Interviewer: The target is FabG, the 3-oxoacyl-[acyl-carrier-protein] reductase from Pseudomonadota.

Target sequence: MEVYFLKAVCASRLVTPIMLKQGGGAIINISTFDAFEPNAVFPTSGVMRAGLAAFSKLFADKYAAENVRMNNVLPGFIDSLPEKDEFRALIPMGRYGNSLTEIASVVAFLASDGGAYITGQNIRVDGGITRSV

Starting minibinder: MIKTTTEMRTIKSKKGKPIPVAFIYIYDEDVDPEDPDAEPAGTLIIDGGGVAAIKPNKLTPEAADKLRDDIAKAMAKLF

Folding the sequences together gives this model.
């Protein structure tokens, strides 16, 4: 509950007015927090990911002219989770991701000028595990 | 090139529960962060759900790479 409150605060209430005054900003949501149930195998429910995708796209559309961006990072199985062979076998890259270097690098890039034309996106950092295009 | 400092803070939810948050302050190279009048050029705010970048001036991908380690350390404490 507290995680969802702070996330909503960061996305819509506390940081947006500051970003508007400064002429821009970037919000990167990470869809791996375990706010309700610990689940090392499935760090986020599909319902939460769908809701976050919808919210972030509407937010991005609303503030794009003001240079305020919002994107979601969707990690797959990462090394902070217990490894199971059955789940590793589902990953096309054949390994769990590095939560610190492989996730943090994407977050830093999206916050930088390198991400300036990226908004409203859901960016899977998951070793290819998801099936949709 | 850029200089950073990190401050771990606790803010309260509307219901009064403590929420740990990391603030990463980003300073231009020519600013002394210990100057009491120094103002950061930008701020990253990190909680257990994500990162908000309250705008640095031009943050290049190269400068952002230095932030990667700060971000990773904060995420390790908060996630």
């Amino acid at each position: 509950m507290e995680v969802y409150f702070l996330k909503a605060v960061c996305a819509s209430r506390l940081v947006t007015p500051i970003m508007l005054k400064q002429g821009g900003g970037a919000i990167i949501n990470i869809s791996t927090f375990d706010a309700f149930e610990p689940n090392a195998v499935f760090p986020t429910s599909g319902v939460m990911r769908a809701g976050l995708a919808a919210f972030s796209k509407l937010f991005a559309d609303k503030y794009a002219a003001e240079n305020v961006r919002m994107n979601n990072v969707l990690p797959g199985f990462i090394d902070s989770l217990p490894e199971k062979d059955e789940f590793r076998a589902l990953i096309p890259m054949g390994r769990y991701g590095n939560s610190l270097t492989e996730i943090a690098s994407v977050v830093a890039f999206l916050a930088s000028d390198g991400g300036a034309y990226i908004t409203g996106q859901n960016i899977r950092v998951d070793g290819g595990i998801t099936r949709s295009v | 090139m850029i200089k950073t400092t990190t401050e771990m803070r606790t803010i309260k939810s509307k219901k009064g529960k403590p929420i740990p948050v990391a603030f990463i302050y980003i300073y231009d190279e020519d600013v002394d962060p210990e100057d009491p009048d120094a103002e950061p050029a930008g701020t990253l705010i990190i909680d257990g759900g994500g990162v908000a970048a309250i705008k640095p001036n031009k943050l290049t991908p190269e400068a952002a790479d230095k932030l990667r380690d700060d971000i990773a350390k904060a995420m390790a404490k908060l996630f």

Designer: All structures and binding effects here are computed, and none has been checked by experiment.

Interviewer: The first round changes the binder's Leu59 to Ala and Phe79 to Gln. What happens?

Designer: The pair is predicted to bind worse. Leu59, in a loop, rests against target Ser112 and forms a backbone hydrogen bond with target Asp113, whereas alanine only grazes them. At the binder's tip, glutamine gives up phenylalanine's contact with target Ile30. The pose shifts, and the backbone bond passes to binder Asn57. Lost hydrophobic surface is a plausible cause, at either site.

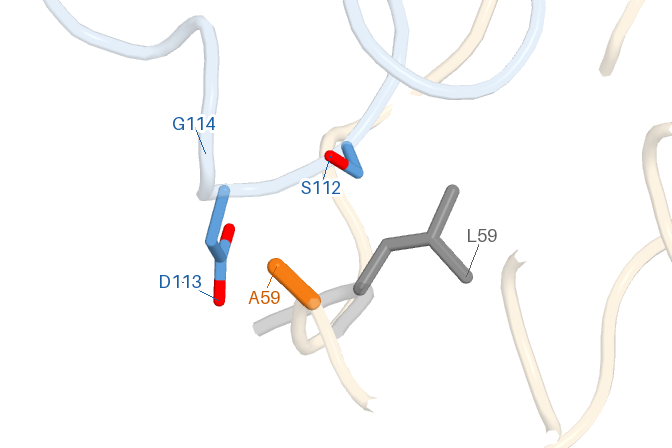
Leu59 to Ala near target Ser112, Asp113 and Gly114, with the old binder overlaid on the new pose, the old side chain gray, the new one orange and target residues blue. Only one of the repeated predictions is pictured each time, with dashes for its possible hydrogen bonds; only those that persist from model to model count as bonds in the text.

Interviewer: What about Ile54 to Met, in the binder's fourth strand?

Designer: The modelled interaction gets stronger. Isoleucine touches target Ile18, while methionine reaches Met19 as well. Its longer, flexible side chain probably covers this hydrophobic helix face better. Binder Arg68 also gains contact with target Thr101. This design becomes the template.

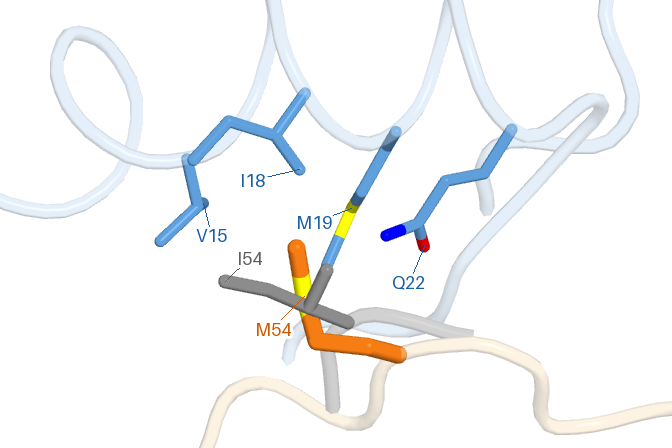
Ile54 to Met beside target Val15, Ile18, Met19 and Gln22.

Interviewer: And Ala64 to Thr, in the binder's helix?

Designer: The calculation disfavors it. Both residues sit against target Ala108, so threonine adds no new partner. Its branched, partly polar side chain may fit poorly where two helices meet closely.

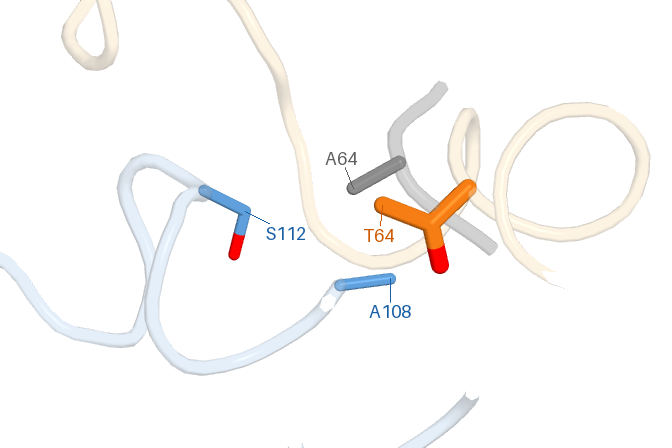
Ala64 to Thr beside target Ala108 and Ser112.

Interviewer: How does Leu59 to Val fare?

Designer: Predicted affinity is lower. Valine keeps the contact with target Ser112 and the backbone bond to Asp113, and binder Lys14 even moves away from the like charge of target Arg13. The contacts don't explain the decline.

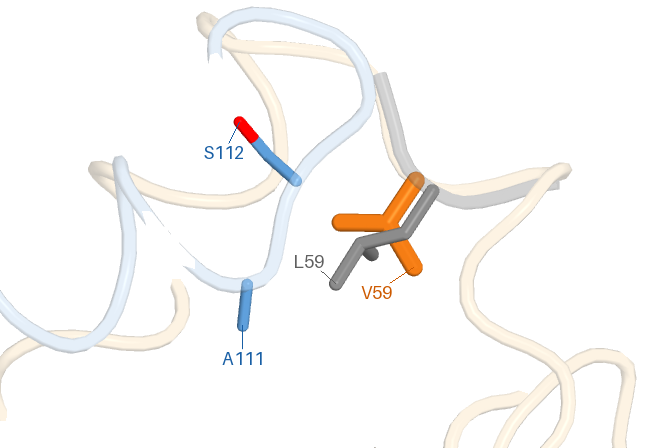
Leu59 to Val near target Ala111 and Ser112.

Interviewer: Next come Leu44 to Met, Gly49 to Asn and Lys55 to His together.

Designer: They are expected to enhance affinity, and all three enter the template. In its loop, Asn49 keeps glycine's backbone bond to target Ile30, while also contacting Lys7 and Ala8 and hydrogen bonding to the Ala8 backbone. His55 trades lysine's contact with target Gln22 for a bond to the Ala111 backbone. Met44 only brushes target Ala111. Binder Asp47 now engages target Val9 and the Cys10 backbone, though contacts with Thr101 and Ile103 go. The added polar bonds may help, but no single edit can take the credit.

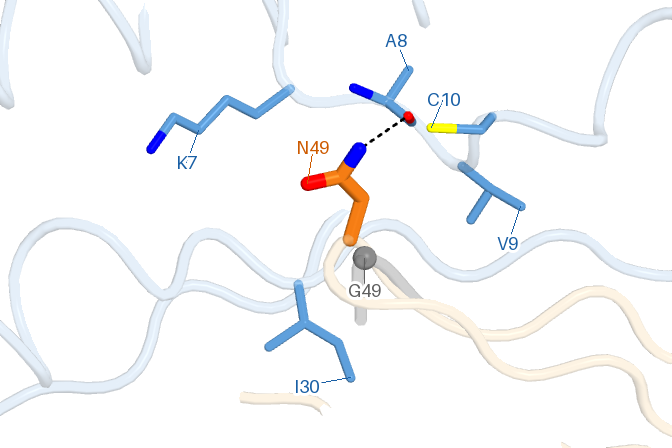
Gly49 to Asn among target Lys7, Ala8, Val9, Cys10 and Ile30.

Interviewer: Suppose we take Asn49 to Gly and His55 to Lys, keeping Met44.

Designer: That is predicted to bind worse. Glycine retains only the backbone bond to target Ile30, lysine loses the bond to target Ala111, and binder Asp47 lets go of target Val9 and Cys10. Met44 alone apparently cannot sustain the previous gain.

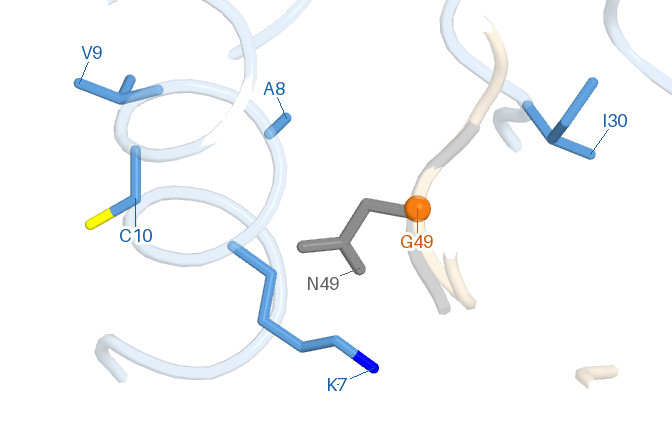
Asn49 to Gly among target Lys7, Ala8, Val9, Cys10 and Ile30.

Interviewer: What about Leu59 to Val, Pro61 to Thr and Arg68 to Ile?

Designer: The set is disfavored by the calculation, and the binder adopts a different pose. In its helix, Pro61 had rested on target Phe109 and Arg68 on target Ala104 and Ser105. Neither replacement finds a lasting partner. Val59 leaves target Asp113 for Thr32 and Phe36. Together, the edits seem to unseat the helix.

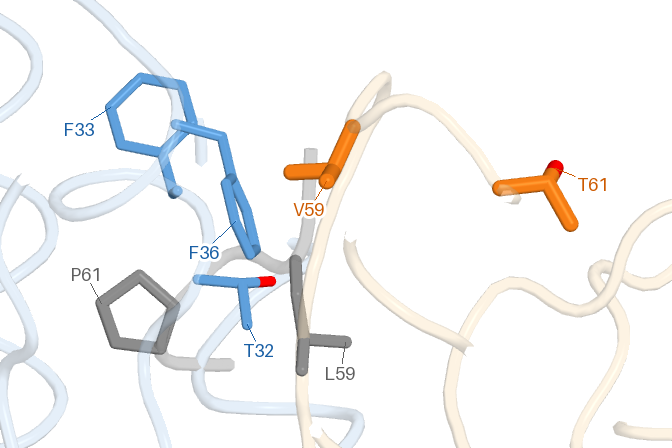
Leu59 to Val and Pro61 to Thr with target Thr32, Phe33 and Phe36, the old binder overlaid on the new pose.

Interviewer: Further along that helix, what does Ala72 to Val do?

Designer: It is expected to reduce affinity. Valine touches target Leu100 just as alanine does, but binder His55 loses its bond to target Ala111. Valine is bulkier and less suited to a helix, so it may disturb how the binder sits.

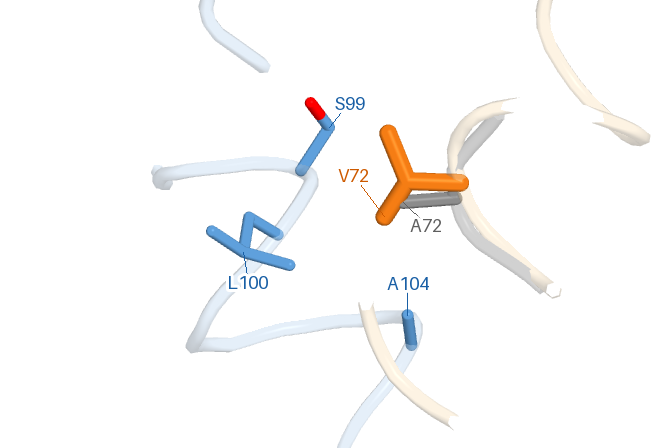
Ala72 to Val near target Ser99, Leu100 and Ala104.

Interviewer: And Asp47 to Met, in the third strand?

Designer: The modelled interaction gets weaker. Methionine reaches target Ala11, but gives up the Val9 contact and cannot replace aspartate's hydrogen bond to the Cys10 backbone. The strand pairing also slides, so binder Gly50 takes over from Asn49 opposite target Ile30, and binder Ala52 bonds to target Ile28. The new contacts apparently don't repay the lost ones.

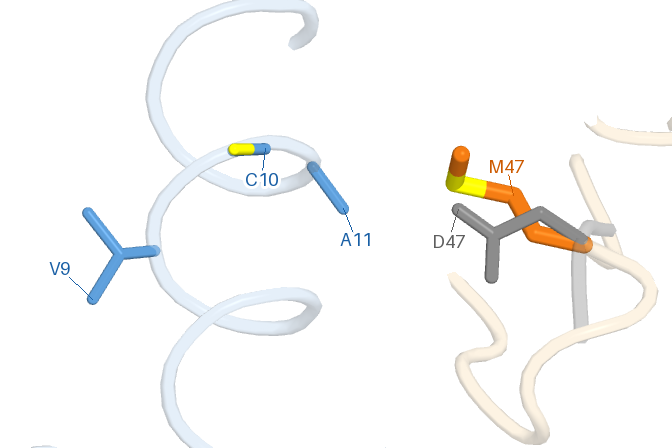
Asp47 to Met beside target Val9, Cys10 and Ala11.

Interviewer: Now Asn49 to Ser, His55 to Pro and Lys58 to Gln.

Designer: Predicted affinity is about the same, so the template stays. Serine keeps only the backbone bond to target Ile30, proline loses the bond to target Ala111, and position 58 remains at the fringe of target Asp113. Binder Asp47 disengages too. New contacts from binder Val51 to target Ile28 and binder Met54 to target Gln22 may compensate, suggesting that those polar bonds are replaceable.

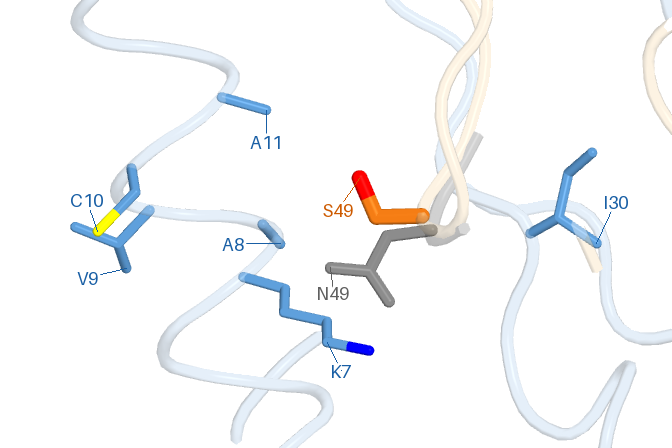
Asn49 to Ser with target Lys7, Ala8, Val9, Cys10, Ala11 and Ile30.

Interviewer: What happens with Leu59 to Ile?

Designer: It is predicted to bind worse. Isoleucine holds the backbone bond to target Asp113 and touches Ser112, but binder Asp47 and Asn49 lose their bonds to target Cys10 and Ala8. Like valine, isoleucine branches next to the backbone, which this loop may accommodate poorly.

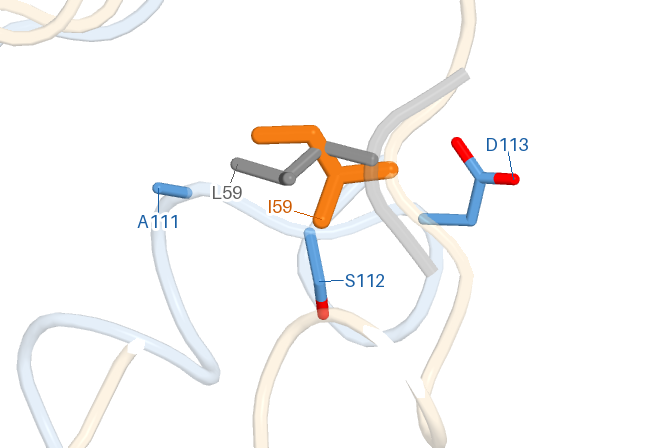
Leu59 to Ile beside target Ala111, Ser112 and Asp113.

Interviewer: And Ala64 to Leu?

Designer: Predicted affinity drops. Leucine still meets target Ala108, and binder Met75 regains target Ile103, so lost contacts aren't the explanation. With both threonine and leucine disfavored, I infer that there is little room here.

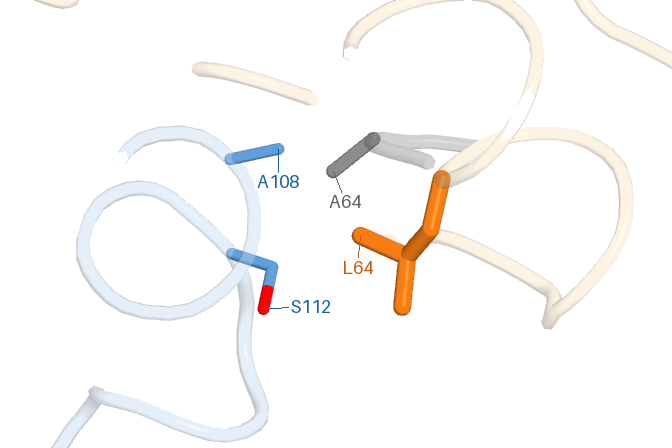
Ala64 to Leu beside target Ala108 and Ser112.

Interviewer: How about Asp47 to Ser, Ala52 to Val and Pro56 to Tyr?

Designer: The calculation disfavors the combination. Ser47 loses aspartate's hold on target Val9 and Cys10, and Tyr56 finds no stable partner where proline skimmed target Gln22. The strand slides again, taking position 52 from target Val15 to Ile28 and Val107, while binder Asn49 loses Ala8 and Ile30 on the target. The edits' separate effects are unclear.

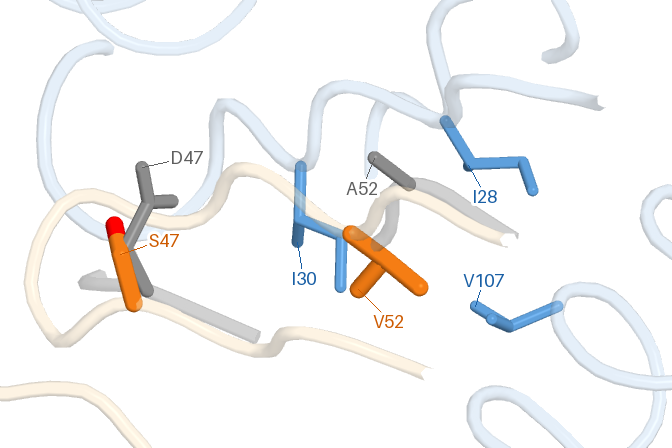
Ala52 to Val and Asp47 to Ser with target Ile28, Ile30 and Val107, the old binder overlaid on the new pose.

Interviewer: What do Ile45 to Thr and Pro56 to Lys give?

Designer: The pair is predicted to bind better and becomes the template. Neither does much directly: Thr45, in the third strand, loses a faint contact with target Val15, and Lys56 skims target Gln22 as proline did. But the pose shifts, pairing binder Gly50 with target Ile30 and binder Ala52 with target Ile28, and setting binder Val51 against target Ala11. Binder Asp47 and Asn49 give up their bonds to target Cys10 and Ala8. Similar slides occurred in disfavored designs, so sliding alone isn't the reason. Removing proline's rigidity may let the loop settle, though Tyr56 brought no gain in its combination.

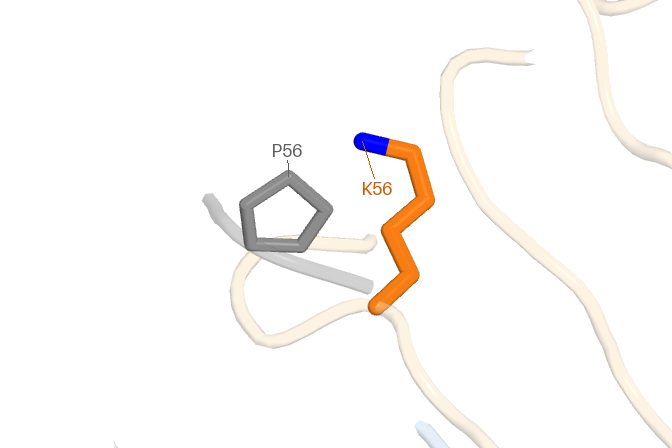
Pro56 to Lys with the old binder overlaid on the new pose and no target residue near enough to draw.

Interviewer: Then Phe23 to Ile with Lys56 to Pro?

Designer: The modelled interaction weakens. Position 23, in the second strand, makes no lasting target contact either way, and position 56 still just grazes target Gln22. However, binder His55 and Asn57 lose their hydrogen bonds to Gln22, and His55 leaves target Val15. That fits proline constraining its neighbors, although Ile23 could also affect the binder's fold.

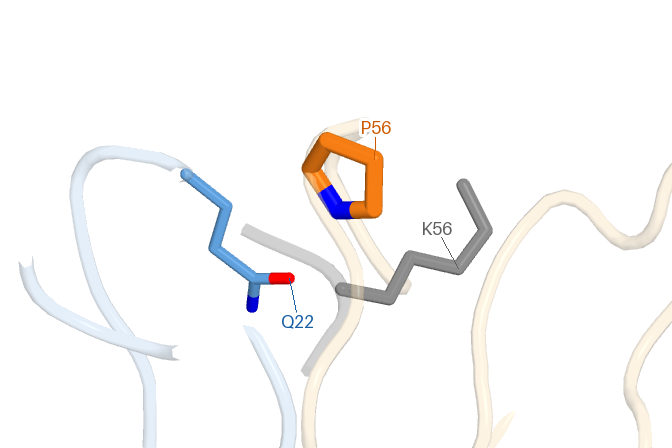
Lys56 to Pro near target Gln22, with the old binder overlaid on the new pose.

Interviewer: What about Asp69 to Leu, in the helix?

Designer: Predicted binding is essentially unchanged, and the edit isn't kept. Both residues lie at the margin of target Leu100, probably too far away for added hydrophobicity to matter. Binder Asn57 loses contact with target Gly24 without evident cost.

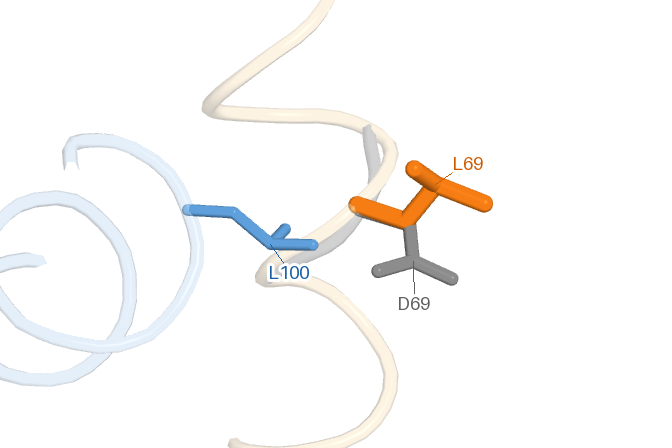
Asp69 to Leu near target Leu100.

Interviewer: And Lys14 to Leu with Gly50 to Asp?

Designer: Predicted affinity is far lower. Locally, both look attractive: Leu14, in a loop, replaces a like-charge encounter with target Arg13 by packing, and Asp50 keeps the backbone bond to target Ile30 while adding a bond to Thr32. Yet binder His55 and Asn57 lose their bonds to target Gln22. Pressing a charged side chain against hydrophobic Ile30 may be costly, but neither edit is tested alone.

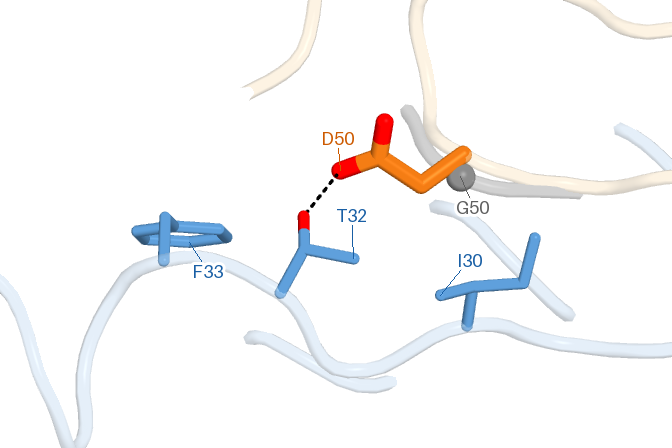
Gly50 to Asp beside target Ile30, Thr32 and Phe33.

Interviewer: What if Phe23 to Ile, Lys56 to Pro and Asp69 to Leu are combined?

Designer: They are expected to reduce affinity. Ile23 stays out of the interface, while Pro56 now meets target Gly25 and Leu69 meets target Leu100. The strand slips back to its earlier pairing, with binder Asn49 and Val51 opposite target Ile30 and Ile28. Leu69 doesn't rescue the other two edits.

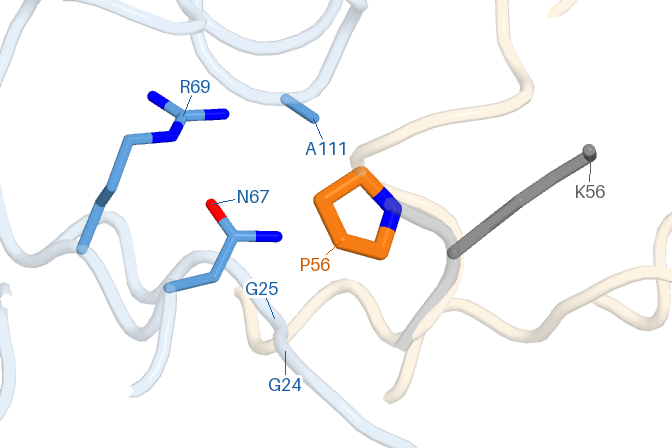
Lys56 to Pro with target Gly24, Gly25, Asn67, Arg69 and Ala111, the old binder overlaid on the new pose.

Interviewer: Which design comes out best overall?

Designer: The one carrying Leu44 to Met, Ile45 to Thr, Gly49 to Asn, Ile54 to Met, Lys55 to His and Pro56 to Lys. It is predicted to bind far better than the start, with a confidently modelled interface.

Final sequence: MIKTTTEMRTIKSKKGKPIPVAFIYIYDEDVDPEDPDAEPAGTMTIDGNGVAAMHKNKLTPEAADKLRDDIAKAMAKLF

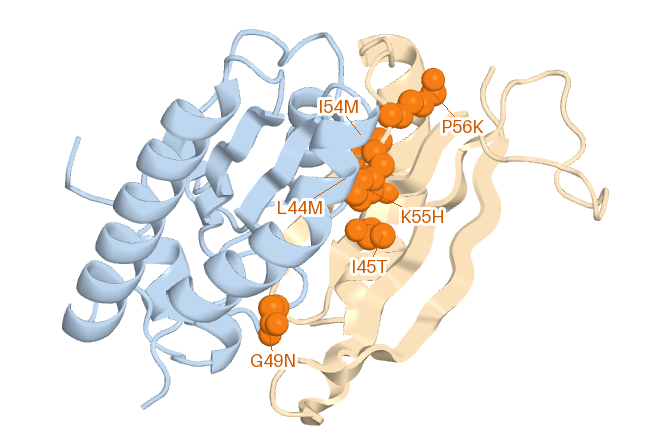
The whole final complex, with the target pale blue, the binder pale orange and side chains that differ from the start as orange spheres.

Interviewer: So what does this target want from a binder?

Designer: The predictions favor a strand that pairs with the target's strand, with binder Gly50, Ala52 and Met54 bonding through their backbones to target Ile30, Ile28 and Ala26. Hydrophobic Val51 and Ala53 cover target Ala11 and Val15. Methionine at 54 is the only edit favored on its own, though it ends up against target Ala111. In the following loop, His55 covers target Val15, Ile18 and Met19, and both it and Asn57 bond to target Gln22. Leucine is preferred at 59, beside target Asp113.

The binder's helix lies along the target surface from Leu100 to Phe109, using Pro61, Arg68, hydrophobic Ile71 and Met75, and small alanines at 64 and 72. Beyond it, Phe79 rests on target Thr32.

The calculations argue against larger residues at 64 and 72 and against valine or isoleucine at 59. Proline at 56 and aspartate at 50 also deserve caution, although that evidence comes only from combined edits.